How does a small protein hold on to a surface that is mostly oily but edged with polar groups? The target here, a bacterial anti-sigma factor antagonist, offers a largely helical patch of methionines, phenylalanines and small residues, bordered by threonines, an asparagine and lysines. A binder has to cover the hydrocarbon without leaving those polar groups, or its own, stranded without a partner.

The target sequence: MAGVEISIKMDGQIGIIAVAGSVDAHTVGDFDKKLKEVLAKTKSIIIDVAALEYIATAGLGALMASFNEVKKGGGNIILAGMSDKVKKVFDTMGFSKVFKIVGSVPEAKSAL

The starting design, a 77-residue minibinder: PSPAERELDREIHRGYRELLREAVGRVEDFKRNGGSEADLRRIIQRAIDRFLRRFAGNRDAEILAKITPLFVNVLLQ

The binder lays its third helix across the patch, while its first helix reaches T92 and M93 of the target. Each variant is compared with the reference, meaning the best design up to that point. All structures here are computed, and every effect on binding comes from a calculation rather than an experiment.

## Variant 1: R17Q/D60H/L75K

With R17Q/D60H/L75K, the binder is expected to bind much less tightly. Its R17 and D60 rest against target T92 and T57 respectively, and their replacements only graze them. K75 still meets target V98, but brings a charge to a contact that leucine makes with pure hydrocarbon. Binder I67 also loses target M64, so the damage may be spread across the interface.

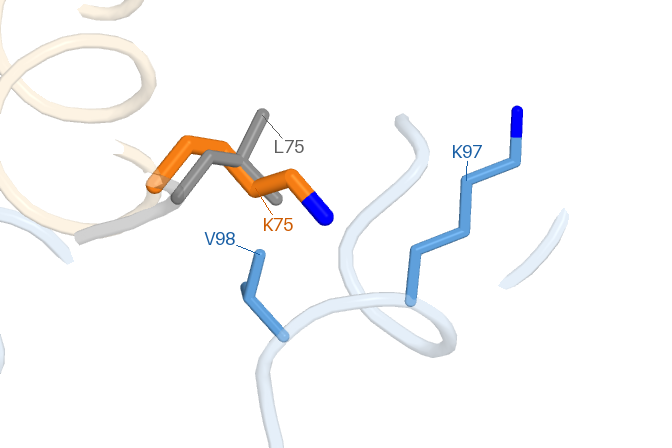
L75K near target K97 and V98, with the old side chain in gray, the new one in orange and target residues in blue. Each close-up shows one of several predicted models, with close polar atoms joined by dashes; the description keeps to bonds found in a majority of the models.

## Variant 2: F71H/Q77E

Versus the reference, F71H/Q77E is predicted to bind far worse. Binder F71 sits among target M64, G94, F95 and V98, and the smaller, more polar histidine no longer reaches F95. At the binder's tail, E77 largely lets go of target K71 despite their opposite charges. The hydrogen bond from binder Y16 to the target M93 backbone disappears too.

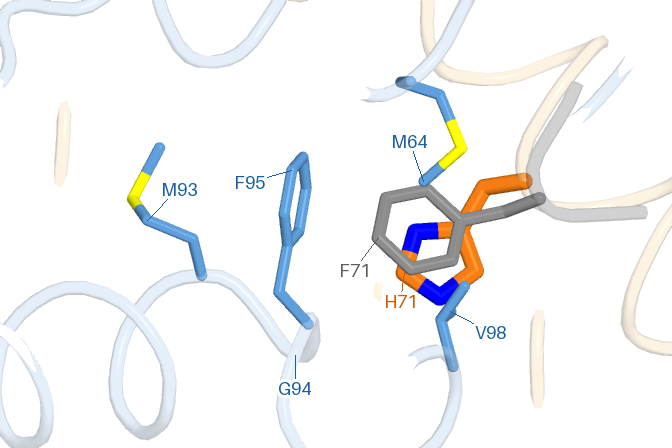
F71H with target M64, M93, G94, F95 and V98.

## Variant 3: I67W/V74D

The I67W/V74D variant is predicted to bind much more weakly than the reference. In the starting design, binder I67 touches target M64 and F95, and binder V74 lies against target M64, F67, K71 and V98. The variant cannot be placed reliably, so its contacts are unknown. Tryptophan may be too bulky, and aspartate would be costly to bury.

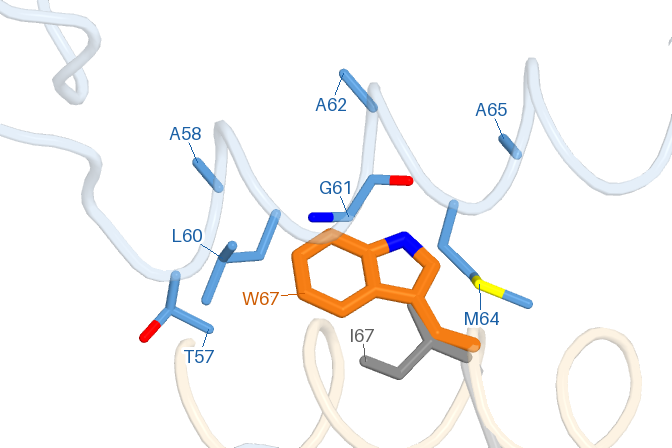
I67W, with the variant laid onto the earlier pose, beside target L60, G61, M64 and their neighbors.

## Variant 4: F71Y/Q77P

With F71Y/Q77P, the binder is expected to bind more tightly. Y71 gives up target M64 but keeps a ring against G94, F95 and V98, and adds a hydrogen bond to the G94 backbone. P77 makes no lasting contact, whereas the glutamine touched target K71. Tyrosine is the likelier source of the gain, since it suits an oily spot beside exposed backbone, though it is not tested alone. This design becomes the reference.

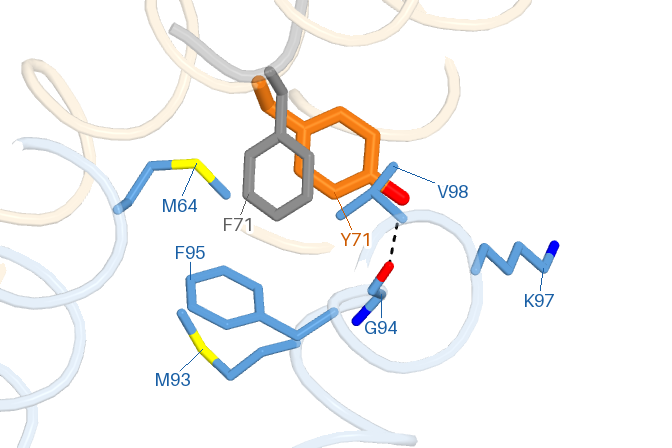
F71Y among target M64, G94, F95 and V98.

## Variant 5: Y16L/L70F

Versus the reference, Y16L/L70F binds far worse in the prediction. Binder Y16 covers target M93, and L70 fits against target M64, A65 and N68. No trustworthy arrangement emerges for the variant. Both new residues are hydrophobic, which suggests that shape matters as well as oiliness.

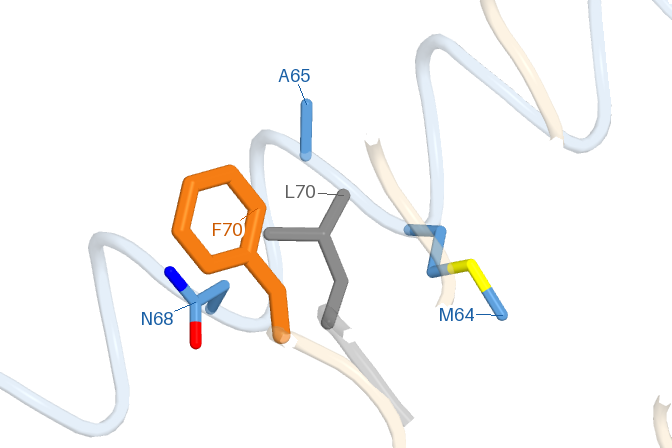
L70F beside target M64, A65 and N68.

## Variant 6: R17Y/L64F

The R17Y/L64F variant is predicted to bind more weakly than the reference. On the binder, F64 touches the same target residues as the leucine, T57 and M93, while Y17 loses the arginine's contact with target T92. A long, flexible side chain may reach that threonine more easily than a rigid ring.

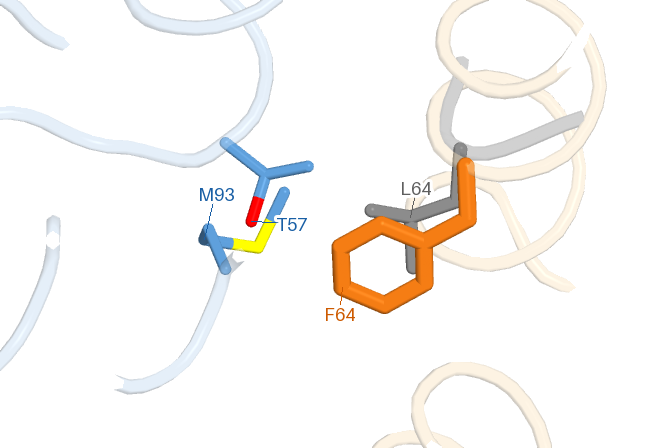
L64F next to target T57 and M93.

## Variant 7: L20S/I67R/L70I

With L20S/I67R/L70I, predicted binding is much weaker. Binder L20 only skims target M93 and G94, but I67 now nestles against target L60, G61 and F95, with L70 over the same target helix. The variant's placement is too uncertain to read. An arginine in the nonpolar center is the obvious suspect, although branching at position 70 could also spoil the fit.

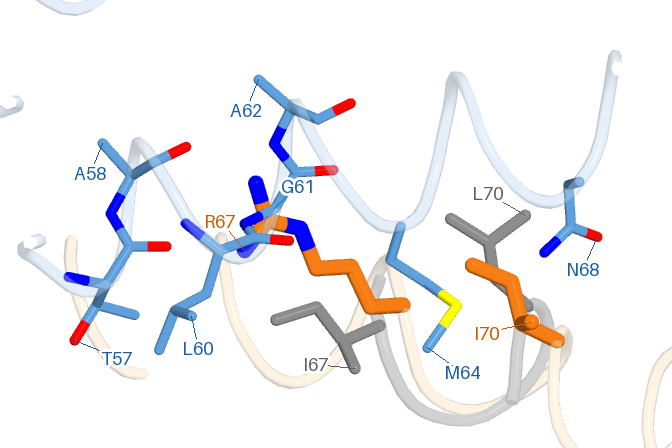
I67R and L70I, with the variant laid onto the earlier pose, near target L60, G61, M64 and N68.

## Variant 8: L64Y/N73F

Compared with the reference, L64Y/N73F is computed to bind far worse. Binder Y64 keeps target T57 and M93 and even hydrogen-bonds to T57. F73, however, drops the asparagine's hydrogen bond to target N68, and binder L70 loses its backbone bond to N68 and its contact with target A65. A new hydrogen bond need not make up for disruption farther along the helix.

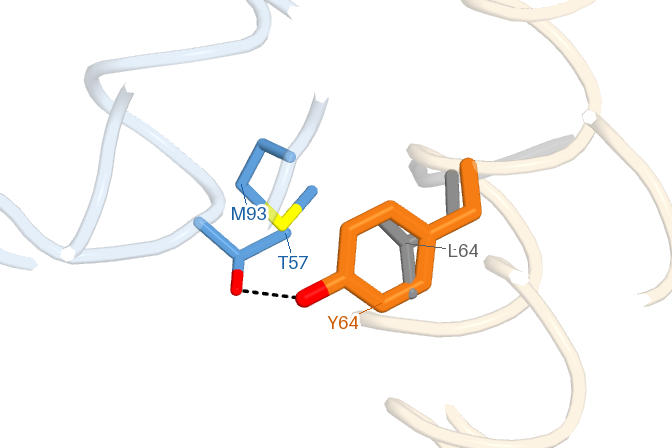
L64Y alongside target T57 and M93.

## Variant 9: Y16I/I67V

The Y16I/I67V variant is expected to show much weaker binding than the reference. Both substitutions shrink binder side chains, one covering target M93 and the other reaching target L60, G61 and F95. With no dependable structure for the complex, underfilling those spaces is only a guess.

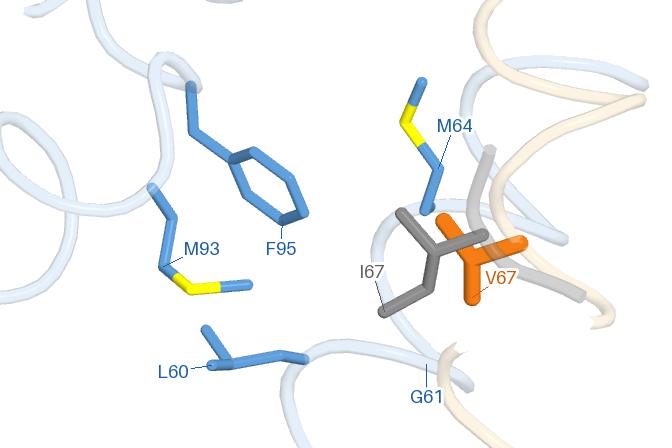
I67V with target L60, G61, M64, M93 and F95.

## Variant 10: L20R/L64D

With L20R/L64D, the binder is expected to bind far less tightly. Its R20 goes well beyond the leucine's glancing contact, hydrogen-bonding to the backbone of target T92 and M93. D64, meanwhile, all but abandons target T57 and M93. Replacing a leucine beside that methionine with a short, charged group plausibly costs more than the arginine earns.

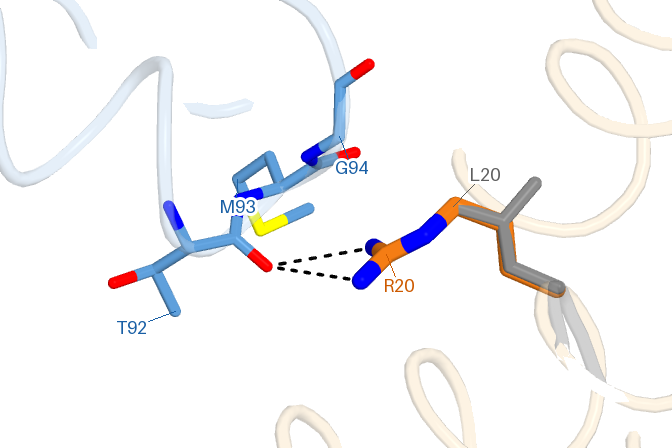
L20R near target T92, M93 and G94.

## Variant 11: Y16L/Y71H

Versus the reference, Y16L/Y71H is predicted to bind much worse. Binder L16 still touches target M93. H71 picks up target K97, but loses F95 and the hydrogen bond to the G94 backbone. As in variant 2, histidine seems a poor stand-in for a larger ring, though it again comes with another substitution.

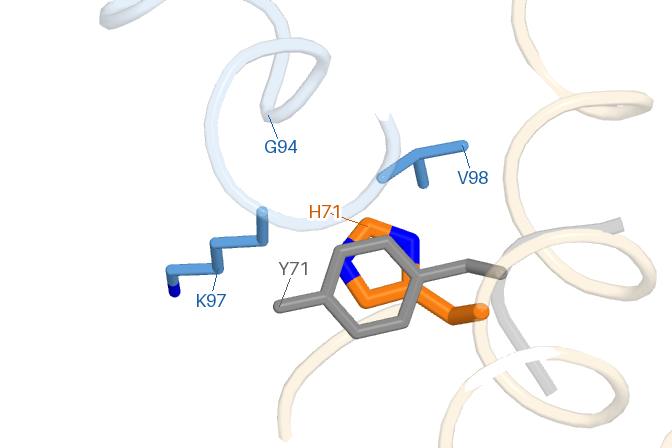
Y71H, with the old binder laid onto the new pose, beside target G94, K97 and V98.

## Variant 12: L64A/L70F/Y71F

The L64A/L70F/Y71F variant is computed to bind far more weakly than the reference. Its binding geometry is unresolved, leaving only chemistry to reason from. Alanine removes most of the side chain that meets target T57 and M93, F70 adds bulk near target A65, and F71 lacks the hydroxyl available to bond with target G94.

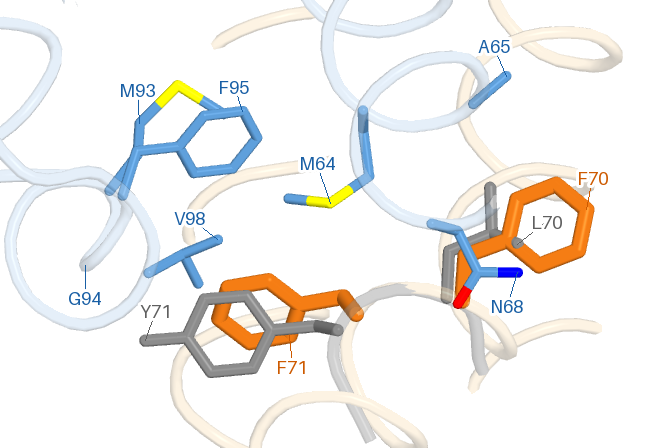
Y71F and L70F with target M64, A65, N68, G94, F95 and V98.

## Variant 13: K66R/P69E/P77Q

With K66R/P69E/P77Q, the binder is expected to bind more tightly. Restoring glutamine at its tail brings hydrogen bonds to target N68 and the K72 backbone, plus contact with target K71 and K72. Binder I67 gains target M64 and M93, while L70 and N73 give up their bonds to target N68.

Binder positions 66 and 69 have no steady contact with the target, before or after. Still, removing a proline from within the third helix may let it settle differently, which could explain why Q77 does more here than in the starting design. No substitution is isolated, and all three pass into the new reference.

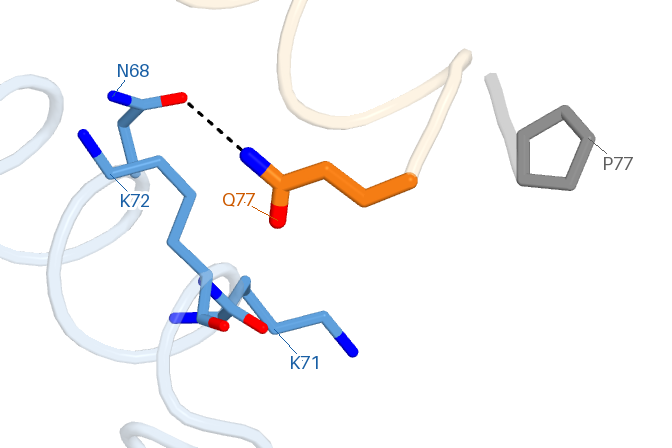
P77Q beside target N68, K71 and K72.

## Variant 14: L64Y/Y71H/V74F

Against the new reference, L64Y/Y71H/V74F is predicted to bind far worse. Binder Y64 keeps the leucine's partners, but H71 loses the bond to target G94. F74 trades target M64 and N68 for K71 and V98, and binder Q77 loses its hold on target N68 and K71. The larger ring at 74 may be crowding the end of the helix.

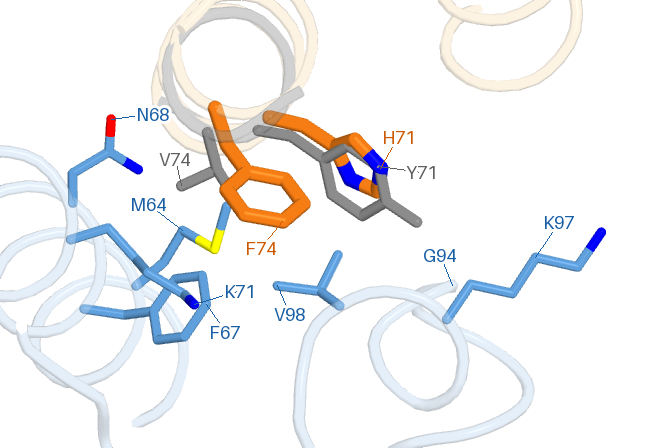
V74F and Y71H among target M64, F67, N68, K71, G94 and V98.

## Variant 15: L20F/N73S

The L20F/N73S variant is predicted to show much weaker binding than the reference. Yet binder F20 leans on target G94 and S73 hydrogen-bonds to target N68, where the old side chains only brushed them. The contacts do not explain this result.

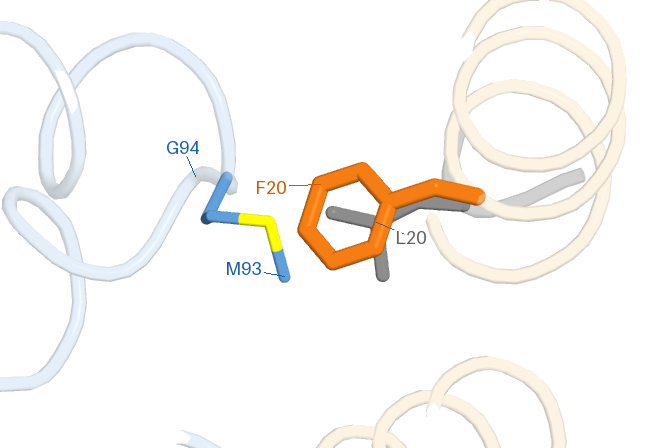
L20F near target M93 and G94.

## Variant 16: Y16R/R17F/L20M

With Y16R/R17F/L20M, the binder is expected to bind much less tightly. Its R16 preserves the tyrosine's contact and backbone hydrogen bond with target M93, and M20 remains marginal. F17 loses target T92, echoing the ring in variant 6. That loss may contribute, as may putting a charge against the methionine.

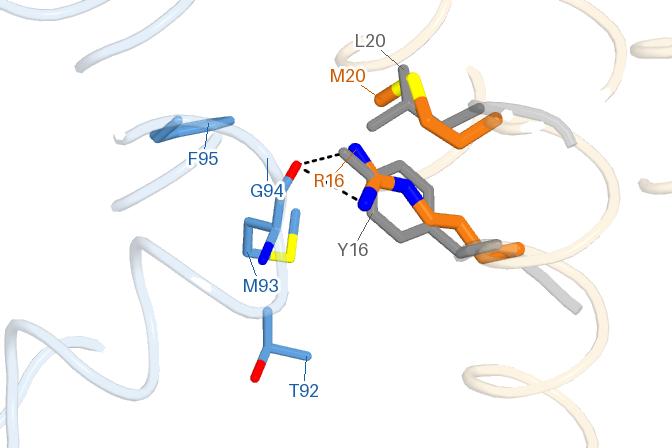
Y16R and L20M with target T92, M93, G94 and F95.

## Variant 17: L20I/L70M/N73Y

Versus the reference, L20I/L70M/N73Y binds far worse in the calculation. Binder I20 stays peripheral, and M70 keeps the leucine's partners. Y73 moves against target N68 and K72, while binder Q77 loses its bond to N68 and its contact with target K71. The tyrosine may be competing for space that the tail uses better.

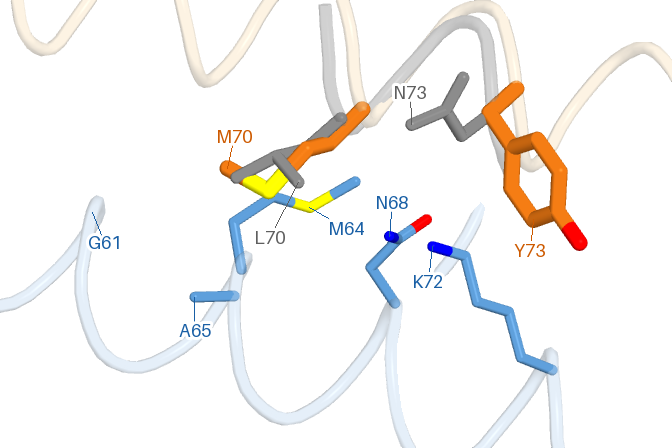
L70M and N73Y beside target M64, A65, N68 and K72.

## Variant 18: H13Q/Q77Y

The H13Q/Q77Y variant is expected to bind on par with the reference. Binder Q13, like the histidine, hardly engages the target. Y77 loses the bond to the target K72 backbone but still hydrogen-bonds to N68 and lies against both lysines, and binder N73 regains its bond to N68. The exchange looks roughly even, and the reference stays.

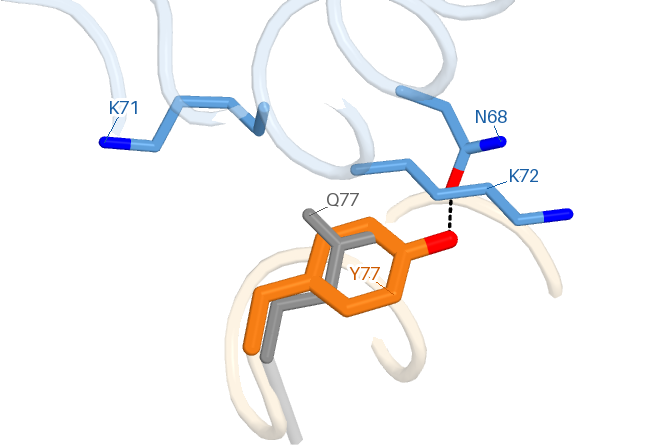
Q77Y next to target N68, K71 and K72.

## What this target wants

The best design is variant 13, which differs from the start by K66R/P69E/F71Y. Its interface is modelled with confidence, and it is predicted to bind far better than the starting design.

Its sequence: PSPAERELDREIHRGYRELLREAVGRVEDFKRNGGSEADLRRIIQRAIDRFLRRFAGNRDAEILARITELYVNVLLQ

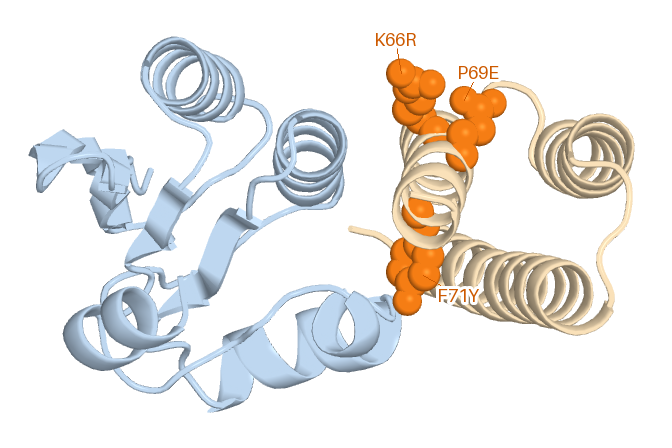
The final complex, with the target in pale blue, the binder in pale orange and side chains that differ from the start as orange spheres.

Because substitutions always come in groups, the lessons for individual positions are inferences. The predictions favor a row of modestly sized aliphatic side chains on the binder's third helix: I63 and L64 near target T57, I67 reaching L60, M64 and F95, L70 over A65, and V74 against F67. Variants that enlarge, shrink or charge positions 64, 67, 70 or 74 are all predicted to fare worse.

Around that core, the predictions favor side chains that combine a broad nonpolar surface with a polar tip. Binder Y71 and Y16 lie against the target while bonding to its backbone at G94 and M93, and R17 reaches target T92. At the tail, glutamine or tyrosine can pair with target N68 and rest against the lysines, in a design whose third helix has lost its proline at 69.

Beyond the core, the choices to avoid appear to be histidine at binder position 71, rings at 17 and 73, and giving up Y16. Extra contacts from position 20 never accompany a predicted gain, so reaching for more surface looks less promising than preserving the fit in the middle.